A surface that mixes charged and polar side chains with a few greasy ones poses a chemical problem: a binder has to cover the nonpolar parts while replacing the hydrogen bonds that buried polar groups would otherwise make with water. Here that surface belongs to a BON domain-containing protein from an unclassified Flavobacterium, and the binder is a nanobody.

Target sequence: MNAKKLSIGLLMVAAIATSCKSSTEKDAAAKMTIEKTLDAGVNVMVKDGVATISGVFTDEAAREKTLKDIKATAGIKSVDDQTSLAQAPAIPSPEAIIIHADDQLNSDLKTVLSSFPNVHATVKDGIVTLTGSVERKVLPELMQAVNATHPKKVENQLQIK

Starting nanobody: QVQLVESGGGLVQPGRSLRLSCAASGYTVGSGYTAWYRQAPGKQRELVASIFSSGRTAYADSVKGRFTISRDNGKNTVYLQMNSLKPEDTAVYYCNVDFKKYWGQGTQVTVSS

The predicted pose of the binder on its target:
Amino acid sequence: MNAKKLSIGLLMVAAIATSCKSSTEKDAAAKMTIEKTLDAGVNVMVKDGVATISGVFTDEAAREKTLKDIKATAGIKSVDDQTSLAQAPAIPSPEAIIIHADDQLNSDLKTVLSSFPNVHATVKDGIVTLTGSVERKVLPELMQAVNATHPKKVENQLQIK
Amino acid sequence: QVQLVESGGGLVQPGRSLRLSCAASGYTVGSGYTAWYRQAPGKQRELVASIFSSGRTAYADSVKGRFTISRDNGKNTVYLQMNSLKPEDTAVYYCNVDFKKYWGQGTQVTVSS
Repeated sequence: MNAKKLSIGLLMVAAIATSCKSSTEKDAAAKMTIEKTLDAGVNVMVKDGVATISGVFTDEAAREKTLKDIKATAGIKSVDDQTSLAQAPAIPSPEAIIIHADDQLNSDLKTVLSSFPNVHATVKDGIVTLTGSVERKVLPELMQAVNATHPKKVENQLQIK
Repeated sequence: QVQLVESGGGLVQPGRSLRLSCAASGYTVGSGYTAWYRQAPGKQRELVASIFSSGRTAYADSVKGRFTISRDNGKNTVYLQMNSLKPEDTAVYYCNVDFKKYWGQGTQVTVSS
């Protein structure tokens, strides 16, 4: 054991411990404690005893445990959870579903139809209207692509060439 | 039982490349539709790239020219080659087969300077 190494390490630990009196110092100490337990890709910021956690979890149980552990950390008054799960989205509110579903459906269709240049889609209330033209031999693949977006209904107004 | 295992994610600097793999079991990759989706923090999951049984591919505008979906039927594996990564590409990436029916657990991609 190197005595100079131990003296330096002890001094730094003591400095950290004695500096935890202010809210800024308490926040920094809490952040250090929390960061030792966080998975890669998960971040925390602490201000005035409020821990803001962000990132993505792949497991709800791990997320719940992490949030519980943060709430139990000395110096933490509350947790502002900005994390998300890697799983498929939970059931959102009906109004949010309608708005995001049309936007999501339109975005998915734009991507899927990018390899079908003469086909155009419009979306309203989950109903997809297909216009333009497609060769007969391509039609089955096109319909599979459109159905992959899980529309409420498909109105086929395509001309078959 | 169908299982999809994604791998190849990680932390990378902007402008770098990553290659994601999706190894499938209980499903034959070359026989159907396979796609990569991603979900950024606080956003809905979005379709990134698709490969159809015919081999036809399709890409979101945000990744076109930078990402390439491919498959190796012998290894029953689908790939996403991600070049010129941007901070906006930060997300959990999910492999999907059979038109949203089966999903992997996801692999985290973080692009940060």

All structures and binding outcomes here are computed by a model, and none is measured. Numbering runs sequentially along each chain rather than following an antibody scheme, and mutations are always in the binder. The model cannot place the starting design on the target with confidence.

Trial 1 makes R56V in CDR2, and predicted binding is weaker than for the starting design. A long, positively charged side chain becomes a short, branched, nonpolar one. Neither version has a reliable pose, so no contact explains the loss.

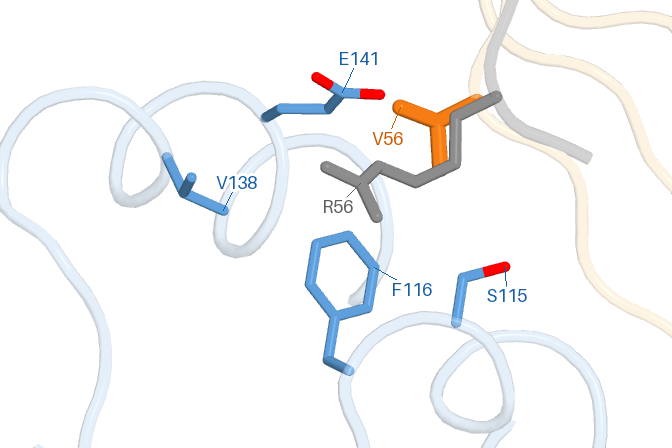
R56V, with the old side chain in gray, the new one in orange and target residues S115, F116, V138 and E141 in blue. Dashes in these pictures mark polar contacts in a single prediction; only those that persist from model to model count as bonds in the text.

Trial 2 tries F52K, also in CDR2 of the starting design, and the variant is predicted to bind worse. An aromatic ring gives way to a flexible chain whose charge is costly to bury, though there is still no dependable pose to interpret.

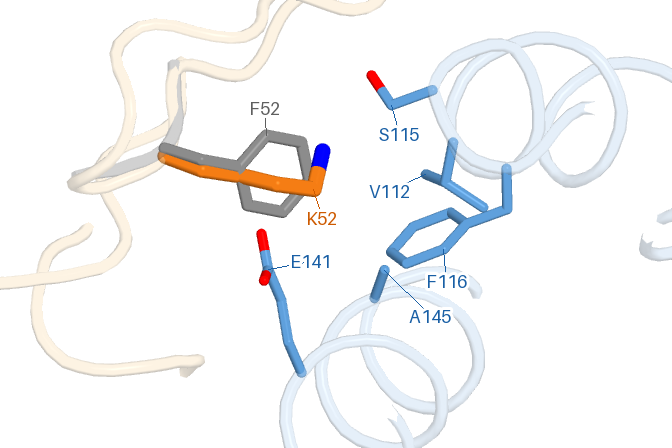
F52K near target residues V112, F116, E141 and A145.

Trial 3 combines R56N/K100Q and leaves predicted binding about the same. Positive charges in CDR2 and CDR3 become neutral amides, and the placement stays uncertain. The starting sequence remains the best design so far.

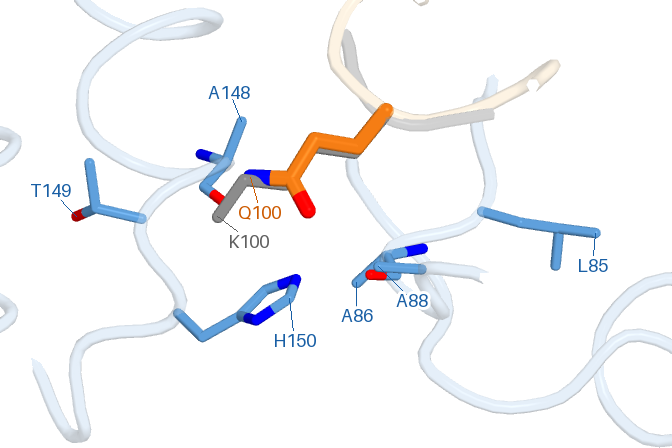
K100Q near target residues A148, T149 and H150.

With T34S/K100G in trial 4, the modelled interaction gets stronger, and both mutations are carried forward. The nanobody now has a defined pose, yet neither S34 in CDR1 nor G100 in CDR3 keeps a consistent contact with the target. Smaller side chains may let the loops settle differently, but the contacts do not explain the gain, and neither mutation can be credited alone.

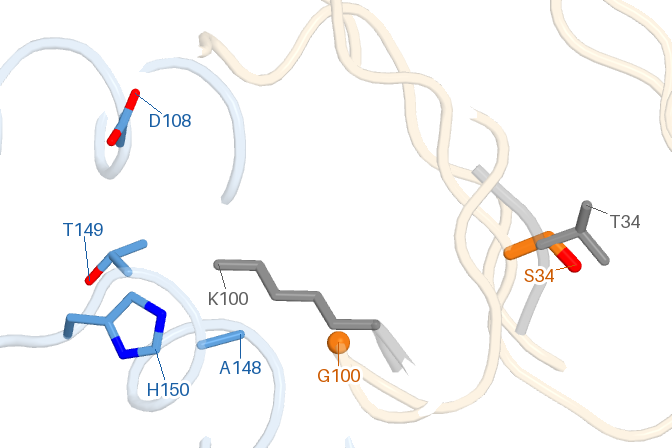
T34S/K100G with target residues D108, A148, T149 and H150.

Trial 5 puts F52A into this new background, and predicted binding is far weaker. The binder's F52 had been lying against target F116, E141 and A145, and with alanine the model loses the pose. The ring probably fills the space between an aromatic neighbour, a methyl group and the carbon stem of a glutamate, which alanine is too small to span.

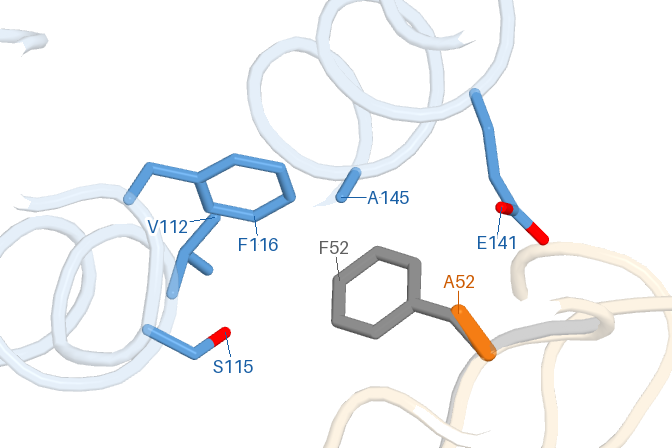
F52A with target residues V112, F116, E141 and A145.

Trial 6, T57I in CDR2, is predicted to bind more weakly. The backbone of T57 had hydrogen bonded to target S115, whereas I57 only grazes that residue. The pose shifts, so that binder S53 loses its hydrogen bonds to target E141 while binder R56 gains a salt bridge to it. Even a backbone contact, it seems, can depend on the side chain attached. T57 stays.

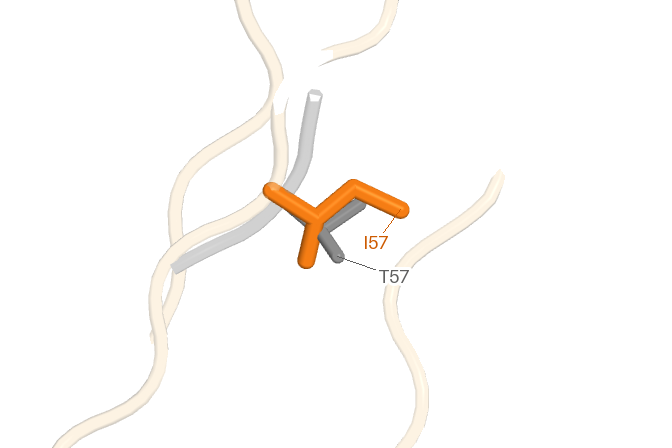
T57I, with no target residue near enough to be drawn.

Trial 7 pairs F52N/R56K, and the result is much less likely to bind, by the model. In the best design so far, R56 rests against target S115 and F116 and hydrogen bonds to the S115 backbone. The variant has no trustworthy pose. Asparagine lacks the broad nonpolar face of F52, and lysine keeps the charge of R56 without its flat guanidinium group, so either change could contribute.

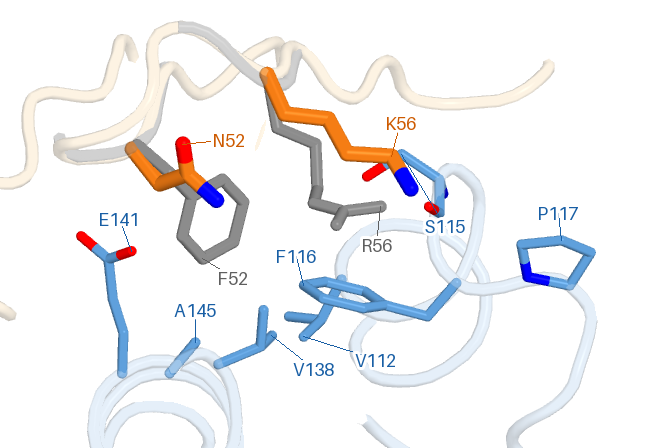
F52N/R56K with target residues S115, F116, E141 and A145.

In trial 8, F52S/R56K, the modelled interaction gets far weaker. The contacts that both original residues made around target F116 again give way to an uncertain placement. Serine is small and polar, so the result fits a need for the ring, although the cost of R56K cannot be separated out.

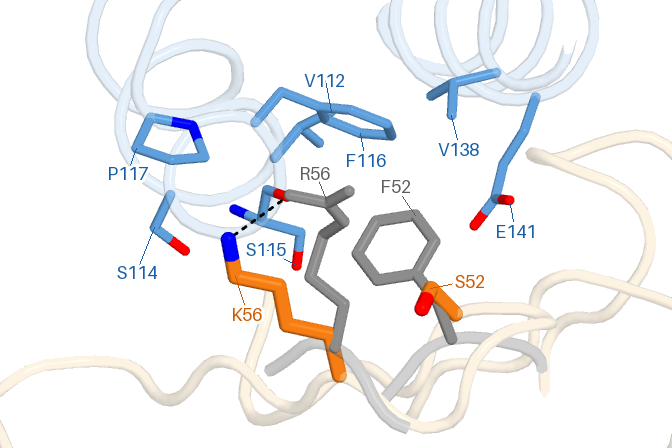
F52S/R56K with target residues V112, S115, F116 and E141.

Trial 9 introduces F52H/Y59S and is predicted to bind worse. Before the change, F52 covered the patch around target F116 and the backbone of Y59, in CDR2, hydrogen bonded to target S114. Afterwards the model cannot settle on a pose. Histidine keeps a ring, which might explain a milder loss than with alanine, but it is smaller and more polar than phenylalanine. Y59S clouds that comparison.

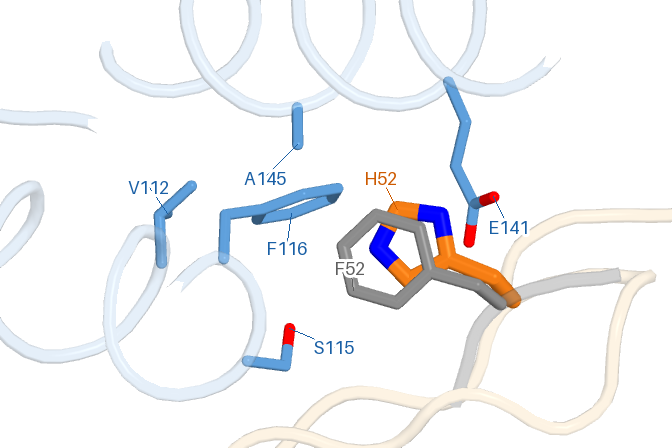
F52H with target residues V112, F116, E141 and A145.

Trial 10 makes A58L in CDR2, and predicted binding is much weaker. A58 had only light contact with target T111, V112, S114 and S115, and with leucine the pose is lost. The likely reading is that this gap is too tight for a bulky, branched side chain.

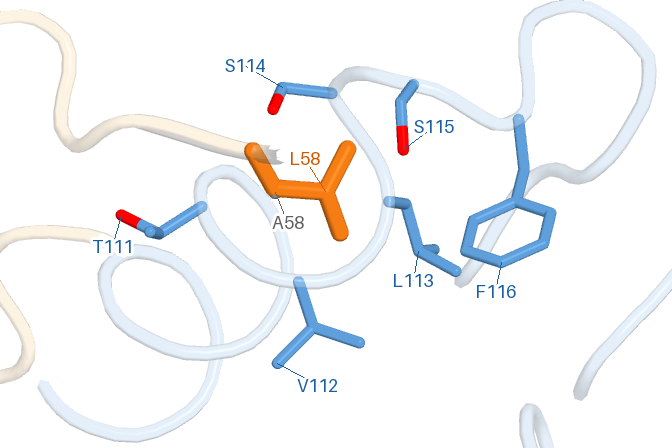
A58L beside target residues T111, V112, S114 and S115.

Trial 11 makes A58S, which is predicted to bind more tightly and is carried forward with T34S/K100G. Where alanine merely brushed the surface, S58 sits against target V112 and hydrogen bonds to the V112 backbone and to target S115. A hydroxyl adds little volume, so it plausibly satisfies polar groups in a space that leucine would crowd.

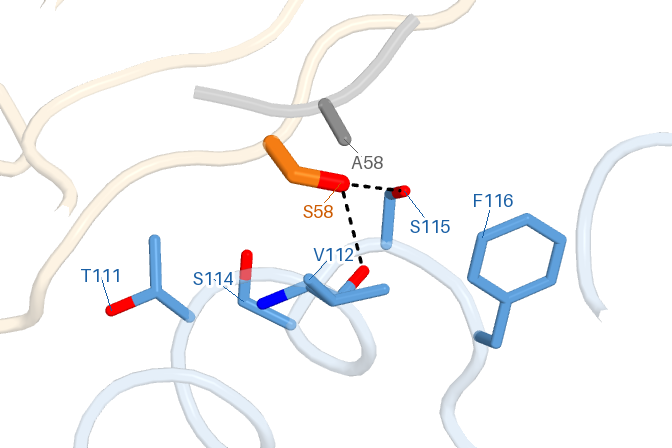
A58S beside target residues T111, V112, S114 and S115.

Trial 12 tests S58A/Y102N, and the variant is predicted to bind far worse than the best design so far. Alanine still touches target V112 but gives up the serine's hydrogen bonds. Position 102, in CDR3, has no lasting target contact as either residue. As the pose moves, binder S53 and F99 lose hold of target E141, binder S54 and R56 reach it instead, and binder Y33 meets target A148. The missing hydroxyl probably accounts for part of the loss, and Y102N may act through loop shape.

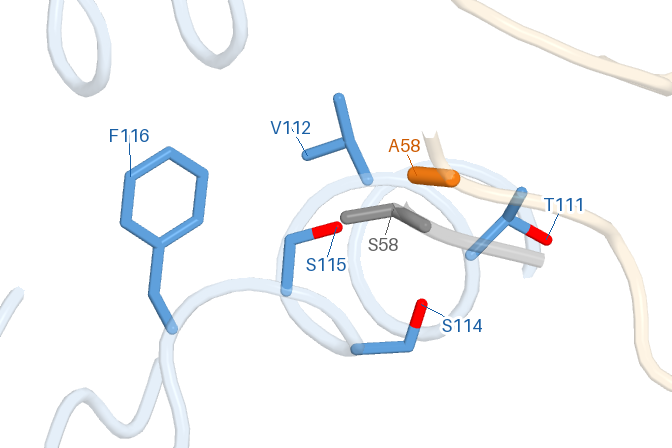
S58A with target residues V112, S114, S115 and F116.

With F99W in CDR3, trial 13, the modelled interaction gets weaker. F99 had lain along target E141, Q144 and A145, while tryptophan keeps only Q144. In the shifted pose, binder Y33 leaves target A145 and binder S53 loses its hydrogen bonds to E141, although R56 gains a salt bridge to that glutamate. The larger, rigid ring may fit this helix face poorly.

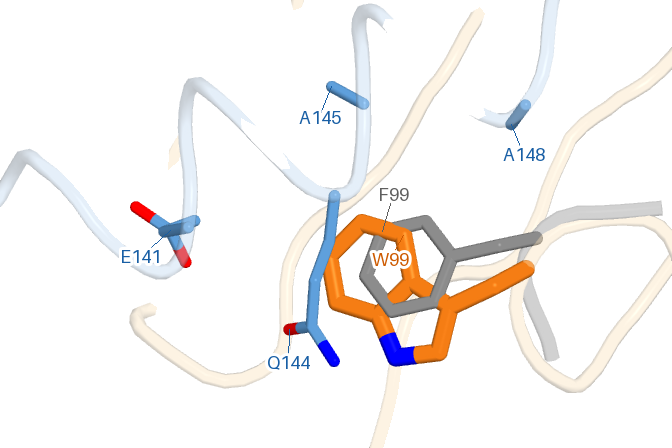
F99W with target residues E141, Q144, A145 and A148.

Trial 14 combines F52A/S58I and is far less likely to bind, by the model. It removes both the ring that met target F116 and the hydroxyl that bonded to target V112 and S115, and no reliable pose remains. F52A was already very damaging alone, so this says little about isoleucine itself.

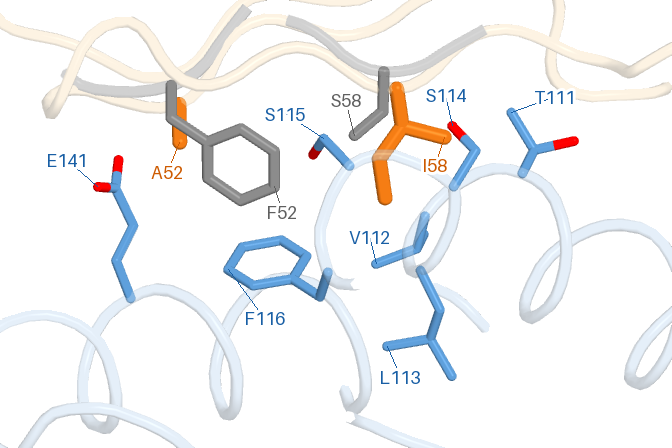
F52A/S58I with target residues V112, S115, F116 and E141.

For S53N/F99H, trial 15, predicted binding is weaker. In CDR2, N53 only skims target E141, to which serine had hydrogen bonded. H99 touches and hydrogen bonds to target Q144 but gives up E141 and A145. The pose shifts, bringing binder S54 and R56 into polar contact with E141 and binder Y33 onto target A148, while binder Q44 leaves target Q104. The new contacts apparently do not repay the losses, and neither mutation is kept.

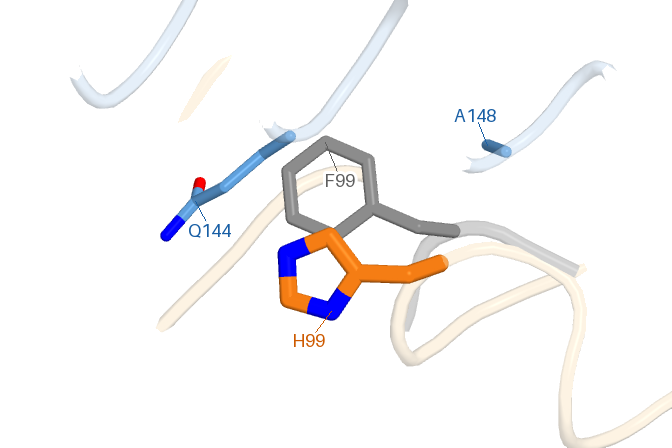
F99H with target residues Q144 and A148.

Trial 16 makes F99R, which is predicted to bind better and joins the best design so far. Arginine keeps only the contact with target Q144, as tryptophan did, so its own contacts do not explain the gain. The pose adjusts: binder Y33 gains target Q144 and A148, and framework R45 settles against target Q104. Backbone hydrogen bonds from binder L47 to target D108 and from binder S53 to target E141 are lost. Perhaps a flexible, charged chain allows a better overall seating than any of the rings tried here.

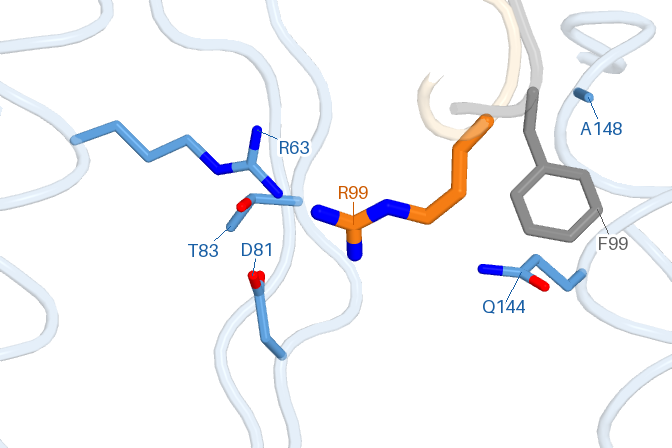
F99R with target residues R63, D81, T83, Q144 and A148.

Trial 17 applies S58A alone, and the design is predicted to bind more weakly. The hydrogen bonds to target V112 and S115 disappear, leaving only faint contact. With the accompanying shift, binder Y59 loses its backbone bond to target S114 and binder R45 its packing against target Q104, while binder W103 reaches target P94. This isolates the value of the hydroxyl in a second background, and S58 stays.

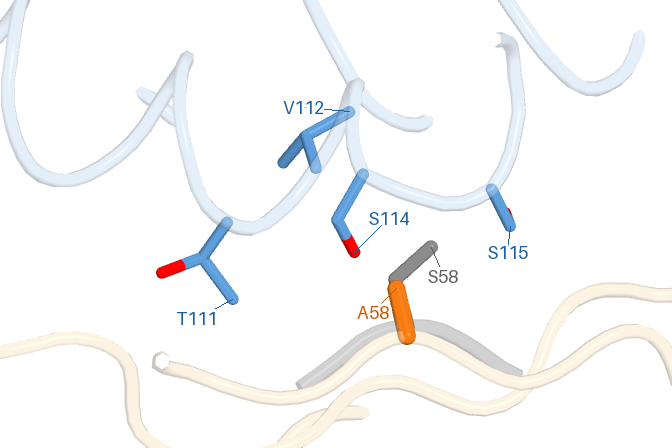
S58A with target residues T111, V112, S114 and S115.

Trial 18 pairs Y33N/Y59S, and the modelled interaction gets much weaker. Y33 in CDR1 had covered target Q144, A145 and A148, whereas asparagine hardly reaches Q144 and A148, and the pose shifts. S59 retains the backbone hydrogen bond to target S114. That points to the lost ring at position 33, a good partner for small alanines on a helix, though neither mutation is tested alone.

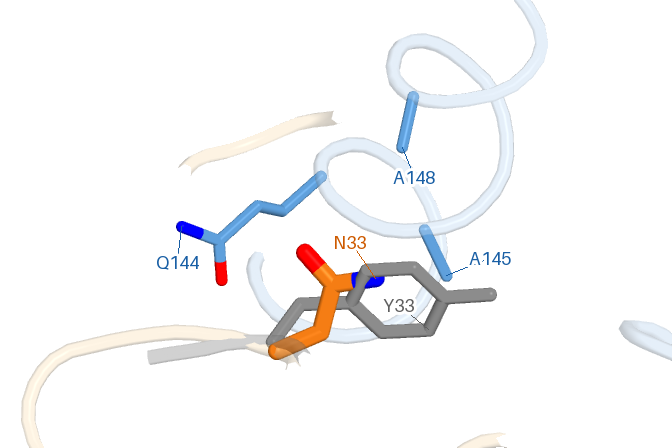
Y33N with target residues Q144, A145 and A148.

The best design overall is the one from trial 16, carrying T34S/A58S/F99R/K100G. It is predicted to bind far better than the start, and the model is confident of its interface.

Final sequence: QVQLVESGGGLVQPGRSLRLSCAASGYTVGSGYSAWYRQAPGKQRELVASIFSSGRTSYADSVKGRFTISRDNGKNTVYLQMNSLKPEDTAVYYCNVDRGKYWGQGTQVTVSS

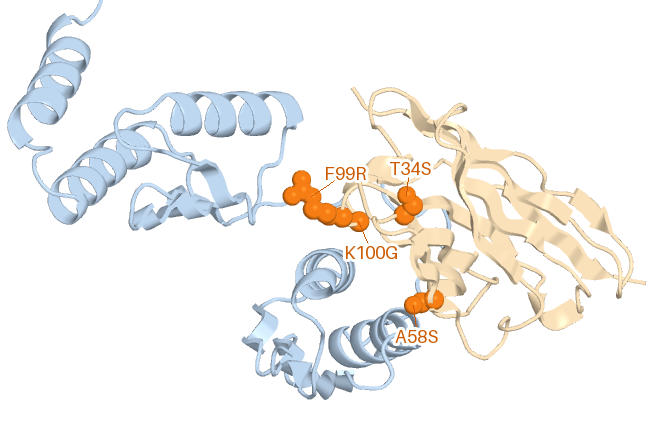
The whole final complex, with the target in pale blue, the binder in pale orange and the side chains that differ from the start as orange spheres.

Against this target, the predictions favor an interface centred on the binder's CDR2. The clearest preferences are phenylalanine at 52, against target V112, F116, E141 and A145, and a small hydroxyl at 58, bonding to target V112 and S115. Around them, binder R56 lies against target S115 and F116 and forms a salt bridge with E141, binder S54 hydrogen bonds to that same glutamate, and the backbones of binder T57 and Y59 hold target S115 and S114.

Along the target helix bearing Q144, A145 and A148, the model favors arginine at binder position 99 and, less certainly, an aromatic ring at 33. S34 and G100 are supported only as a pair, with the G100 backbone bonding to target H150 in the final pose. The framework adds contacts that no mutation tests directly: salt bridges from R45 to target D108 and from D61 to target K110, L47 against target D108 and T111, and Y94 against target P92.

The predictions argue against small or polar replacements for F52, bulk at 58, valine at 56, isoleucine at 57 and tryptophan at 99. They also discourage judging a design by an attractive new contact, since the salt bridge from binder R56 to target E141 appears in several variants with weaker predicted binding as well as in the best design.